The target was phosphodiesterase I from Pseudomonadota.

Target sequence: MPRLRRKLGGPPIKRAAPREMQRLDLQLPKTDPALSVEFYVQAHLAEDSAPVHYVENSLVNSLFGLLCWPAIFAPLPGAFFHPFQRGPVDLLSEDFHDRRADLFQACLAELDDGRYRQTIRERYAAKWGLQSPFVFWSVLSEELLEQALDCLPAEHLKHWFNRLLLDIKANRAGMPDLIQFWPQQKTYRMIEVKGPGDRLQDNQLRWLEFCHEHQMPIAVCYVQWAEQDA

Starting nanobody (VHH), numbered sequentially along the chain: EVQLVESGGGVVQPGGSLRLSCAASGFPFGVQLTAWYRQAAGIERELIASIDNYGSTQYVDSVKGRFTISRDNSENTMYLQMNSLRAEDTGLYYCARILVSTDEPDYWGQGTLVTVSS

Structure prediction before any mutation:
Amino acid sequence: MPRLRRKLGGPPIKRAAPREMQRLDLQLPKTDPALSVEFYVQAHLAEDSAPVHYVENSLVNSLFGLLCWPAIFAPLPGAFFHPFQRGPVDLLSEDFHDRRADLFQACLAELDDGRYRQTIRERYAAKWGLQSPFVFWSVLSEELLEQALDCLPAEHLKHWFNRLLLDIKANRAGMPDLIQFWPQQKTYRMIEVKGPGDRLQDNQLRWLEFCHEHQMPIAVCYVQWAEQDA
Amino acid sequence: EVQLVESGGGVVQPGGSLRLSCAASGFPFGVQLTAWYRQAAGIERELIASIDNYGSTQYVDSVKGRFTISRDNSENTMYLQMNSLRAEDTGLYYCARILVSTDEPDYWGQGTLVTVSS
């Protein structure tokens, strides 16, 4: 399996992975030690024409949960035992996708003809507040939802959701903390933030490799504080 | 230690207004997703409004246009402005901190009672 950068085994692809073309280096004033590095980056990068949202894994998972709701909550034998289950009991099993493959295919087909946008909007309204293993109702504001539907290409959503379906347990985490949208250009960028001394974790490296493979816009933002703490 | 303290509840006539406050200690509101929940007698707490660290807001349909969530990061206080109050708005109002990673509250205030009576 290819890995990013020069320290990885297998084929020496770190020279063929130009990660530095999507590298941001910021020098920021640390004015309040209680604030996270992600907050400083979000505040620095946000513009009226290019908002930045702090999302972690929530956006990818929520859009998947909304689009694929009929497959996730399909009443398969043995999937539901209680009226108050958050989701199916086999969610993290290896055959979860296979048992529902035709249902997931039908859901994902909406990405091919643009129907997904209206389906997601309608489901957001109709299902709001119902327990889900994927949808982050409090994080997913109407503003975030509309910017995401406007700025995320259907092809990139298809890549995201297919990756989730390959291994939900392994692939539902590791997404960058921040996403920035450019609504006028209908584009976006995910941004992984690293403070001084921080380094990328394995699941974050896998997400970066995934984005590089599919040419999805992503940056790693390295922060140095403008002056040393006394 | 994280603490959330609500205030501003009281008795008000239908059509009236109240402003609830939630003072936080142990974390700044400007870096966290936080929310107001409401609990009427005999039912579970329901999310009614949230605000994230960028200022993006969300409201349940029953309060849209009547309630406004806001915060003052310099005072580390979150607010809920409640206008055009109705009898069904009666209940205990809680502020909560929500983990973005799970979308679940990890800390709650003790609640402040709002009574809307004719």

All structures and binding effects described here were predicted by computation rather than measured in a laboratory.

## Mutant 1: G30T and D103N

G30T and D103N, applied to the starting nanobody, yielded a much looser predicted binder. Binder G30, in CDR1, had made no lasting contact, whereas D103, in CDR3, had packed against target F136 and S138 and hydrogen-bonded to the backbone of W137, S138 and V139. The mutant could not be placed reliably on the target. Losing a carboxylate suited to backbone NH groups was a plausible cause, although the changes were not separated.

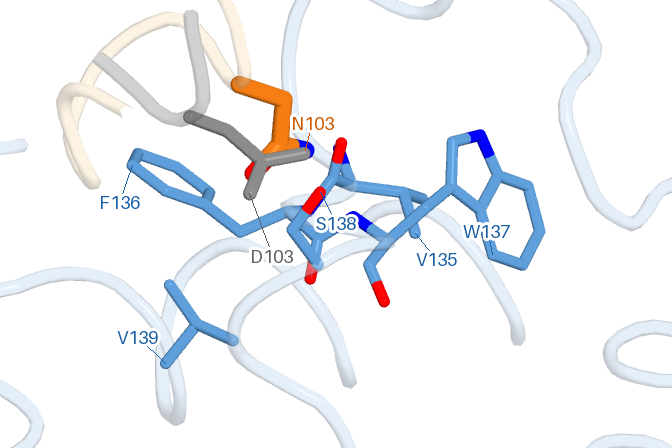
D103N laid onto the earlier design's pose, with the old side chain in gray, the new one in orange and target V135 through V139 in blue. These views use one predicted model apiece and draw its polar contacts as dashes; some don't hold up in repeat predictions, and the text doesn't count them.

## Mutant 2: V100I

For V100I, the prediction was worse binding than the starting design. In CDR3, the valine had nestled against target Y54, V55, E56 and V139. Isoleucine adds only one carbon, which suggested a site with little spare room, but the mutant's pose was too uncertain to confirm this.

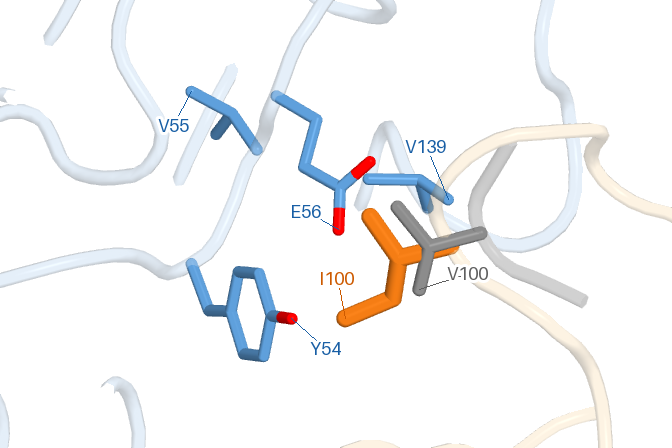
V100I beside target Y54, V55, E56 and V139.

## Mutant 3: G30R

After G30R, the predicted affinity for the target was higher. Where glycine had offered no side chain, arginine formed a salt bridge with target D32. The new charge pair probably outweighed losses in CDR2, including hydrogen bonds from binder N53 to target Q42 and from binder Q58 to the backbone of target W137. G30R was carried forward.

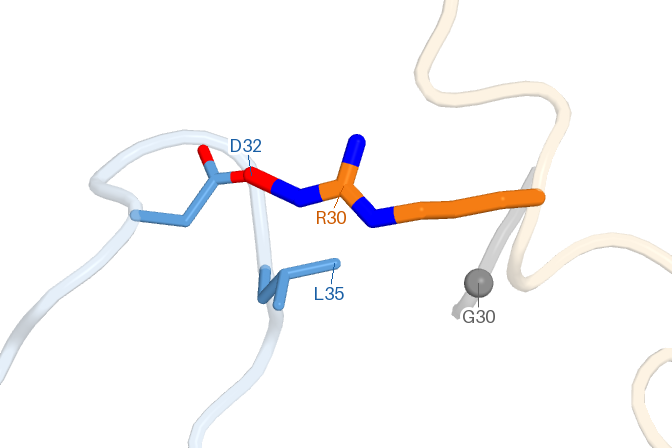
G30R with target D32 and L35.

## Mutant 4: I98M

The I98M mutant had a lower computed affinity than the running best. The CDR3 isoleucine had rested against target S138, which methionine only grazed. A branched side chain may have filled this space better than a long, flexible one, and gains elsewhere, such as binder Y54 meeting target V52, did not compensate.

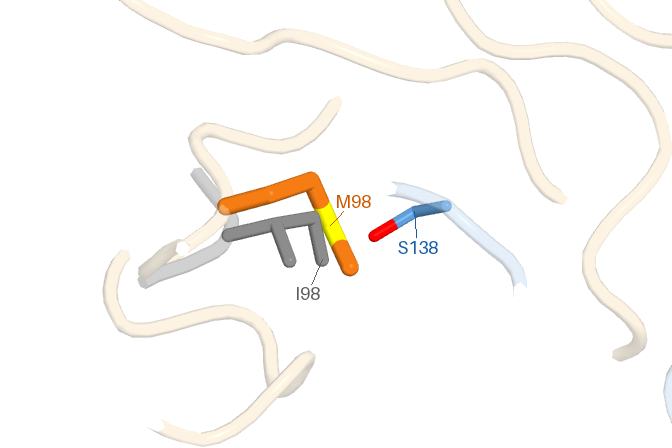
I98M next to target S138.

## Mutant 5: Q58Y and D103F

By the model's reckoning, the mutant with Q58Y and D103F was a far weaker binder than the running best. Binder Q58, in CDR2, had hydrogen-bonded to target Y124 and lain against Y124, W128 and E142. No dependable pose emerged for the mutant. Tyrosine may have been too bulky there, and a phenylalanine side chain could not reproduce the hydrogen bonds of binder D103, so either change could have contributed.

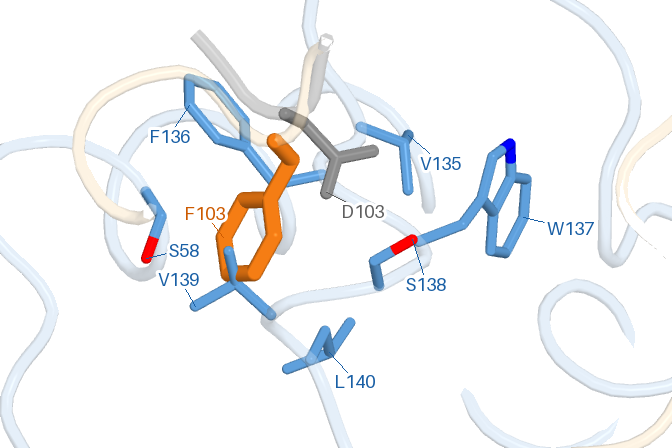
D103F laid onto the earlier design's pose, with target S58 and V135 through L140.

## Mutant 6: V31W and T102I

Introducing V31W and T102I gave a binder predicted to hold the target much more loosely. Binder V31, in CDR1, had made hydrophobic contact with target L35 and F39, while T102, in CDR3, had only brushed target F136. The large indole may have crowded that hydrophobic patch, but with the binding mode unresolved, an effect of T102I could not be excluded.

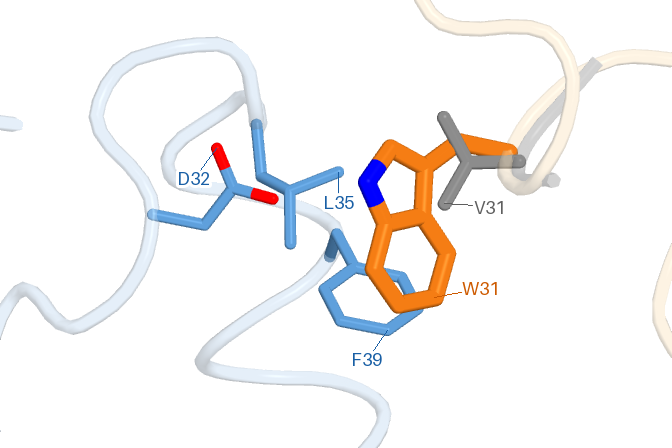
V31W superimposed on the earlier design's pose, near target D32, L35 and F39.

## Mutant 7: D103I

For D103I, the computed verdict was far worse binding, and the complex could not be modelled with confidence. An isoleucine side chain cannot accept hydrogen bonds from the backbone of target W137, S138 and V139. This single change pointed to the aspartate as an anchor and made its removal a likelier explanation for mutants 1 and 5.

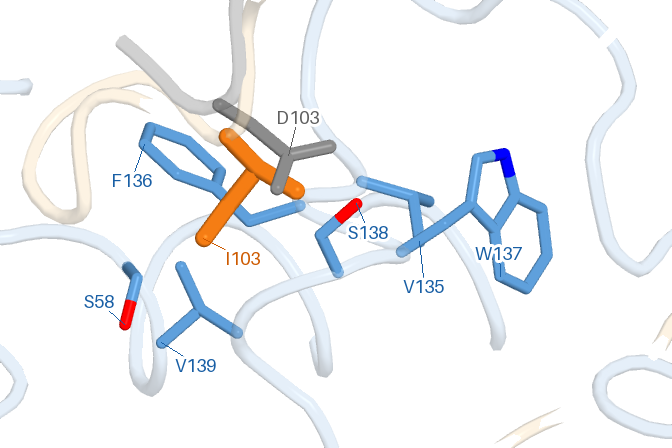
D103I placed on the earlier design's pose, with target S58 and V135 through V139.

## Mutant 8: Y54L

With Y54L in the binder's CDR2, the modelled affinity rose. The tyrosine had packed against and hydrogen-bonded to target Q42, whereas leucine lay against target H53, on a strand. Binder N53 regained its hydrogen bond to target Q42, as did binder D103 to target S138. The smaller, nonpolar residue may have fitted the strand while leaving Q42 available to the neighbouring asparagine. Y54L joined G30R in the running best.

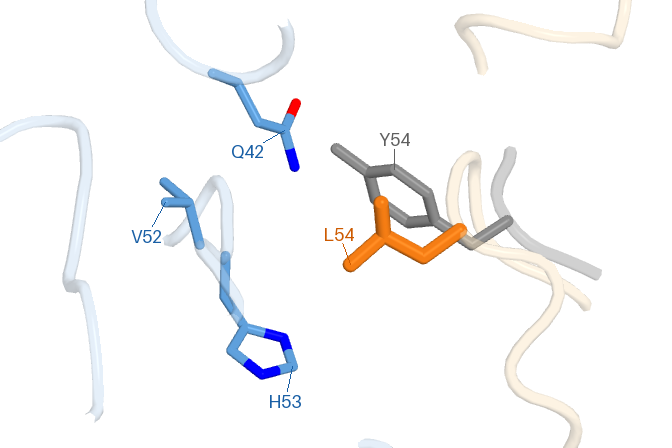
Y54L among target Q42, V52 and H53.

## Mutant 9: L33F and E104R

Relative to the running best, the mutant carrying L33F and E104R had lower predicted affinity. Binder L33, in CDR1, had touched target S138 and V139, but phenylalanine kept only V139, and binder V100 lost contact with target V55. E104R, in CDR3, replaced a salt bridge to target R86 with adjacent positive charges. Poorer packing, repulsion or both could have accounted for the decline.

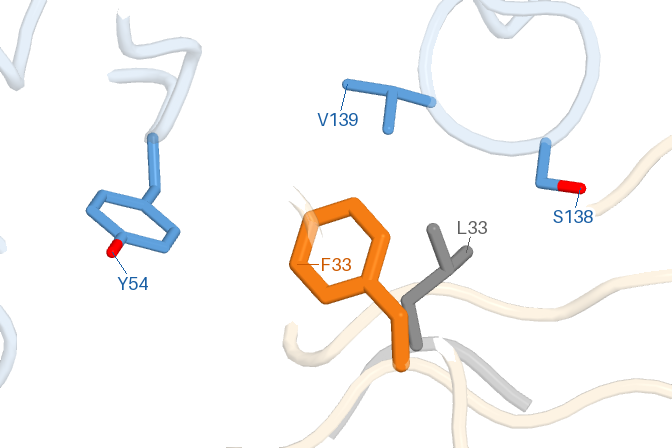
L33F with target Y54, S138 and V139.

## Mutant 10: V31G and Q58S

The model rated the mutant with V31G and Q58S a far stronger binder than the running best. Glycine scarcely reached target L35 and F39, and serine stayed against target W128 while giving up the glutamine's contacts with Y124, S141 and E142. The salt bridge from binder R30 to target D32 also disappeared.

In exchange, binder P28 met target A34, framework L47 packed against target W137, and binder S50 hydrogen-bonded to the backbone of target S138. Smaller side chains may have let the nanobody settle more closely, although neither change could be credited alone. Both were carried forward.

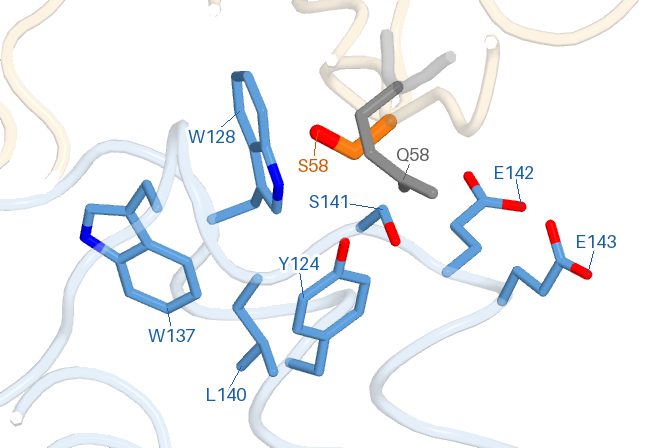
Q58S with target Y124, W128, W137 and L140 through E143.

## Mutant 11: T57A and S58N

T57A and S58N together produced a looser binder in the prediction. Binder T57 had formed a backbone-to-backbone hydrogen bond with target E142, whereas alanine made no persistent contact. Asparagine remained against target W128 and added packing with S141 and hydrogen bonds to Y124 and the L140 backbone. Because alanine retains the same backbone groups, the lost bond suggested a shift in CDR2.

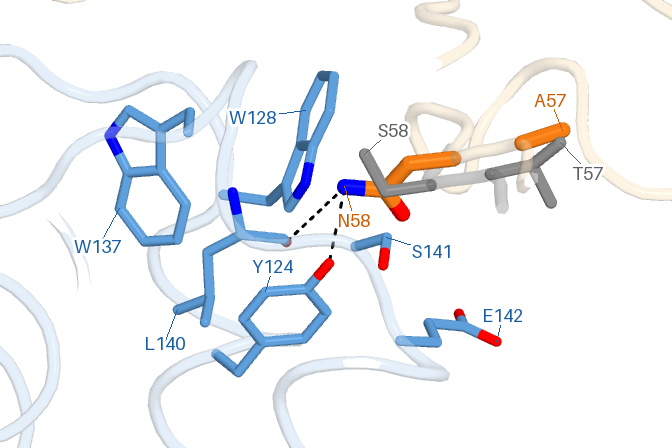
T57A and S58N near target Y124, W128, L140, S141 and E142.

## Mutant 12: V100R and D103N

For V100R with D103N, the prediction was much worse binding. Arginine packed against target Y54 and bonded to its backbone, but lost the valine's contacts with V55, E56 and V139. Asparagine touched only target F136, without the aspartate's backbone hydrogen bonds. Either loss in CDR3 could have outweighed the gains elsewhere, which included the restored salt bridge from binder R30 to target D32.

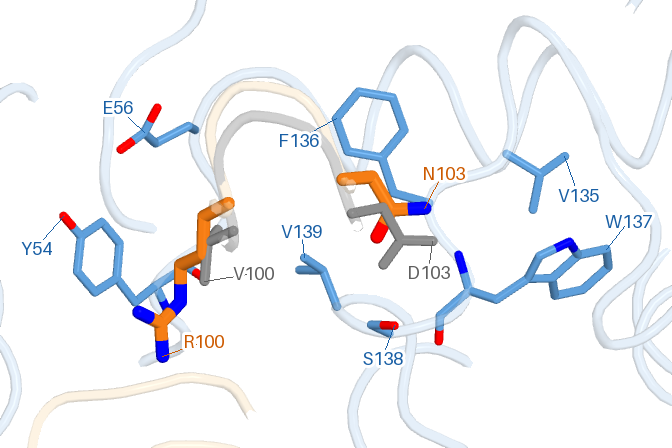
V100R and D103N with target Y54, E56 and V135 through V139.

## Mutant 13: E104Q

After E104Q, the expected affinity was about the same, and the change was not kept. The glutamate's salt bridge with target R86 gave way to a marginal contact. That charge pair therefore seemed to contribute little, implying that the decline in mutant 9 came from L33F, the introduced arginine or both.

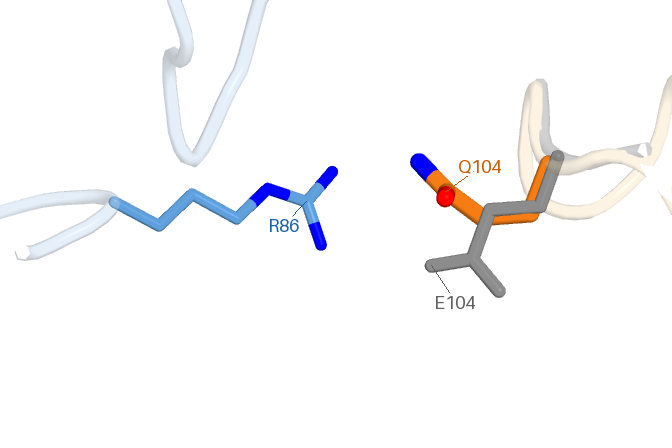
E104Q beside target R86.

## Mutant 14: T57Q and D103R

The mutant combining T57Q and D103R fell far below the running best in computed affinity. The original residues had hydrogen-bonded to the target backbone, at E142 and at W137 through V139 respectively, and their replacements gave no trustworthy pose. A long, positive arginine was probably a poor substitute for aspartate, in line with the other changes at binder position 103. The role of T57Q remained unknown.

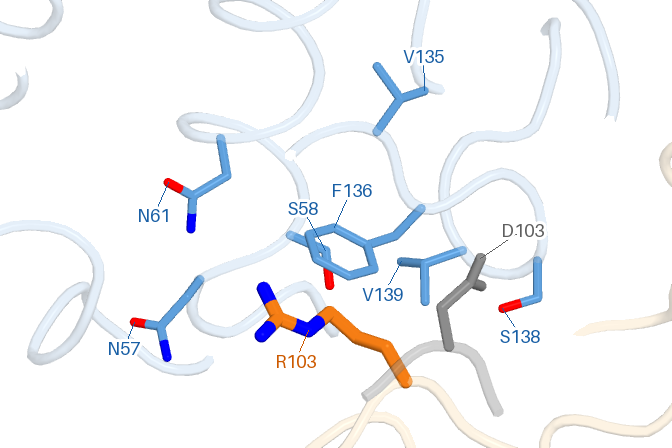
D103R with target N57, S58, N61, F136, S138 and V139.

## Mutant 15: S58N

According to the model, S58N alone made a weaker binder than the running best. As in mutant 11, asparagine kept the serine's contact with target W128 and also reached Y124, L140 and S141. The backbone bond to target E142 was again lost, this time with binder T57 intact, and binder P28 left target L35. The larger side chain may thus have displaced CDR2, and T57A was not needed to explain the earlier decline.

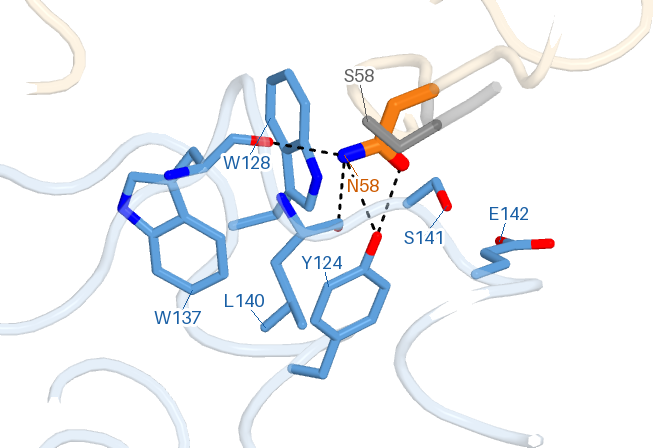
S58N among target Y124, W128, W137 and L140 through E142.

## The best design and the target's preferences

Mutant 10, carrying G30R, V31G, Y54L and Q58S, was the best overall. It was predicted to bind far better than the starting nanobody, and its interface was modelled with confidence.

Final sequence: EVQLVESGGGVVQPGGSLRLSCAASGFPFRGQLTAWYRQAAGIERELIASIDNLGSTSYVDSVKGRFTISRDNSENTMYLQMNSLRAEDTGLYYCARILVSTDEPDYWGQGTLVTVSS

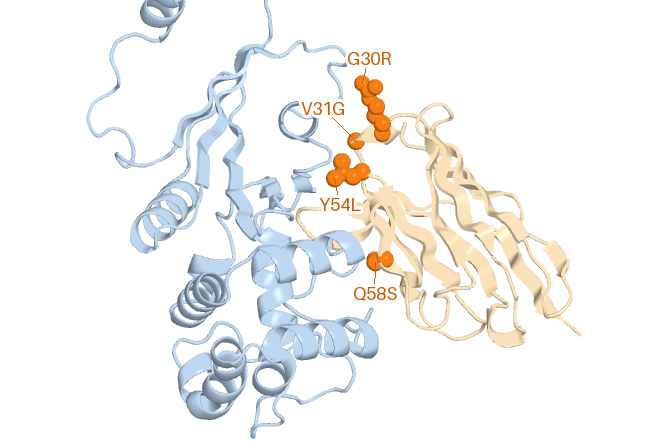
The final complex, with the target in pale blue, the binder in pale orange and side chains differing from the start as orange spheres.

The predictions favored a binder built around the target loop from F136 to V139. Aspartate at binder position 103 engaged its backbone, and every mutant with asparagine, phenylalanine, isoleucine or arginine there fared far worse, although only isoleucine was tested alone. Branched aliphatic residues at binder L33, I98 and V100 packed against the same loop. The results argued against methionine at 98 and isoleucine at 100, and, less directly, against phenylalanine at 33 and arginine at 100.

Elsewhere on the binder, the predictions favored leucine at 54 and arginine at 30, which finally lay against target L35 and F39 instead of pairing with D32. They also favored the small pair G31 and S58, and every mutant that enlarged either position ranked lower, even when the new side chain added hydrogen bonds.

In the favored pose, binder S50, N53, S56 and T57 hydrogen-bonded to target S138, Q42, E143 and E142, respectively. Framework L47 and V60 covered target W128, and framework K64 paired with target E142. Binder position 104 tolerated either glutamate or glutamine, while a positive charge there, facing target R86, was probably best avoided.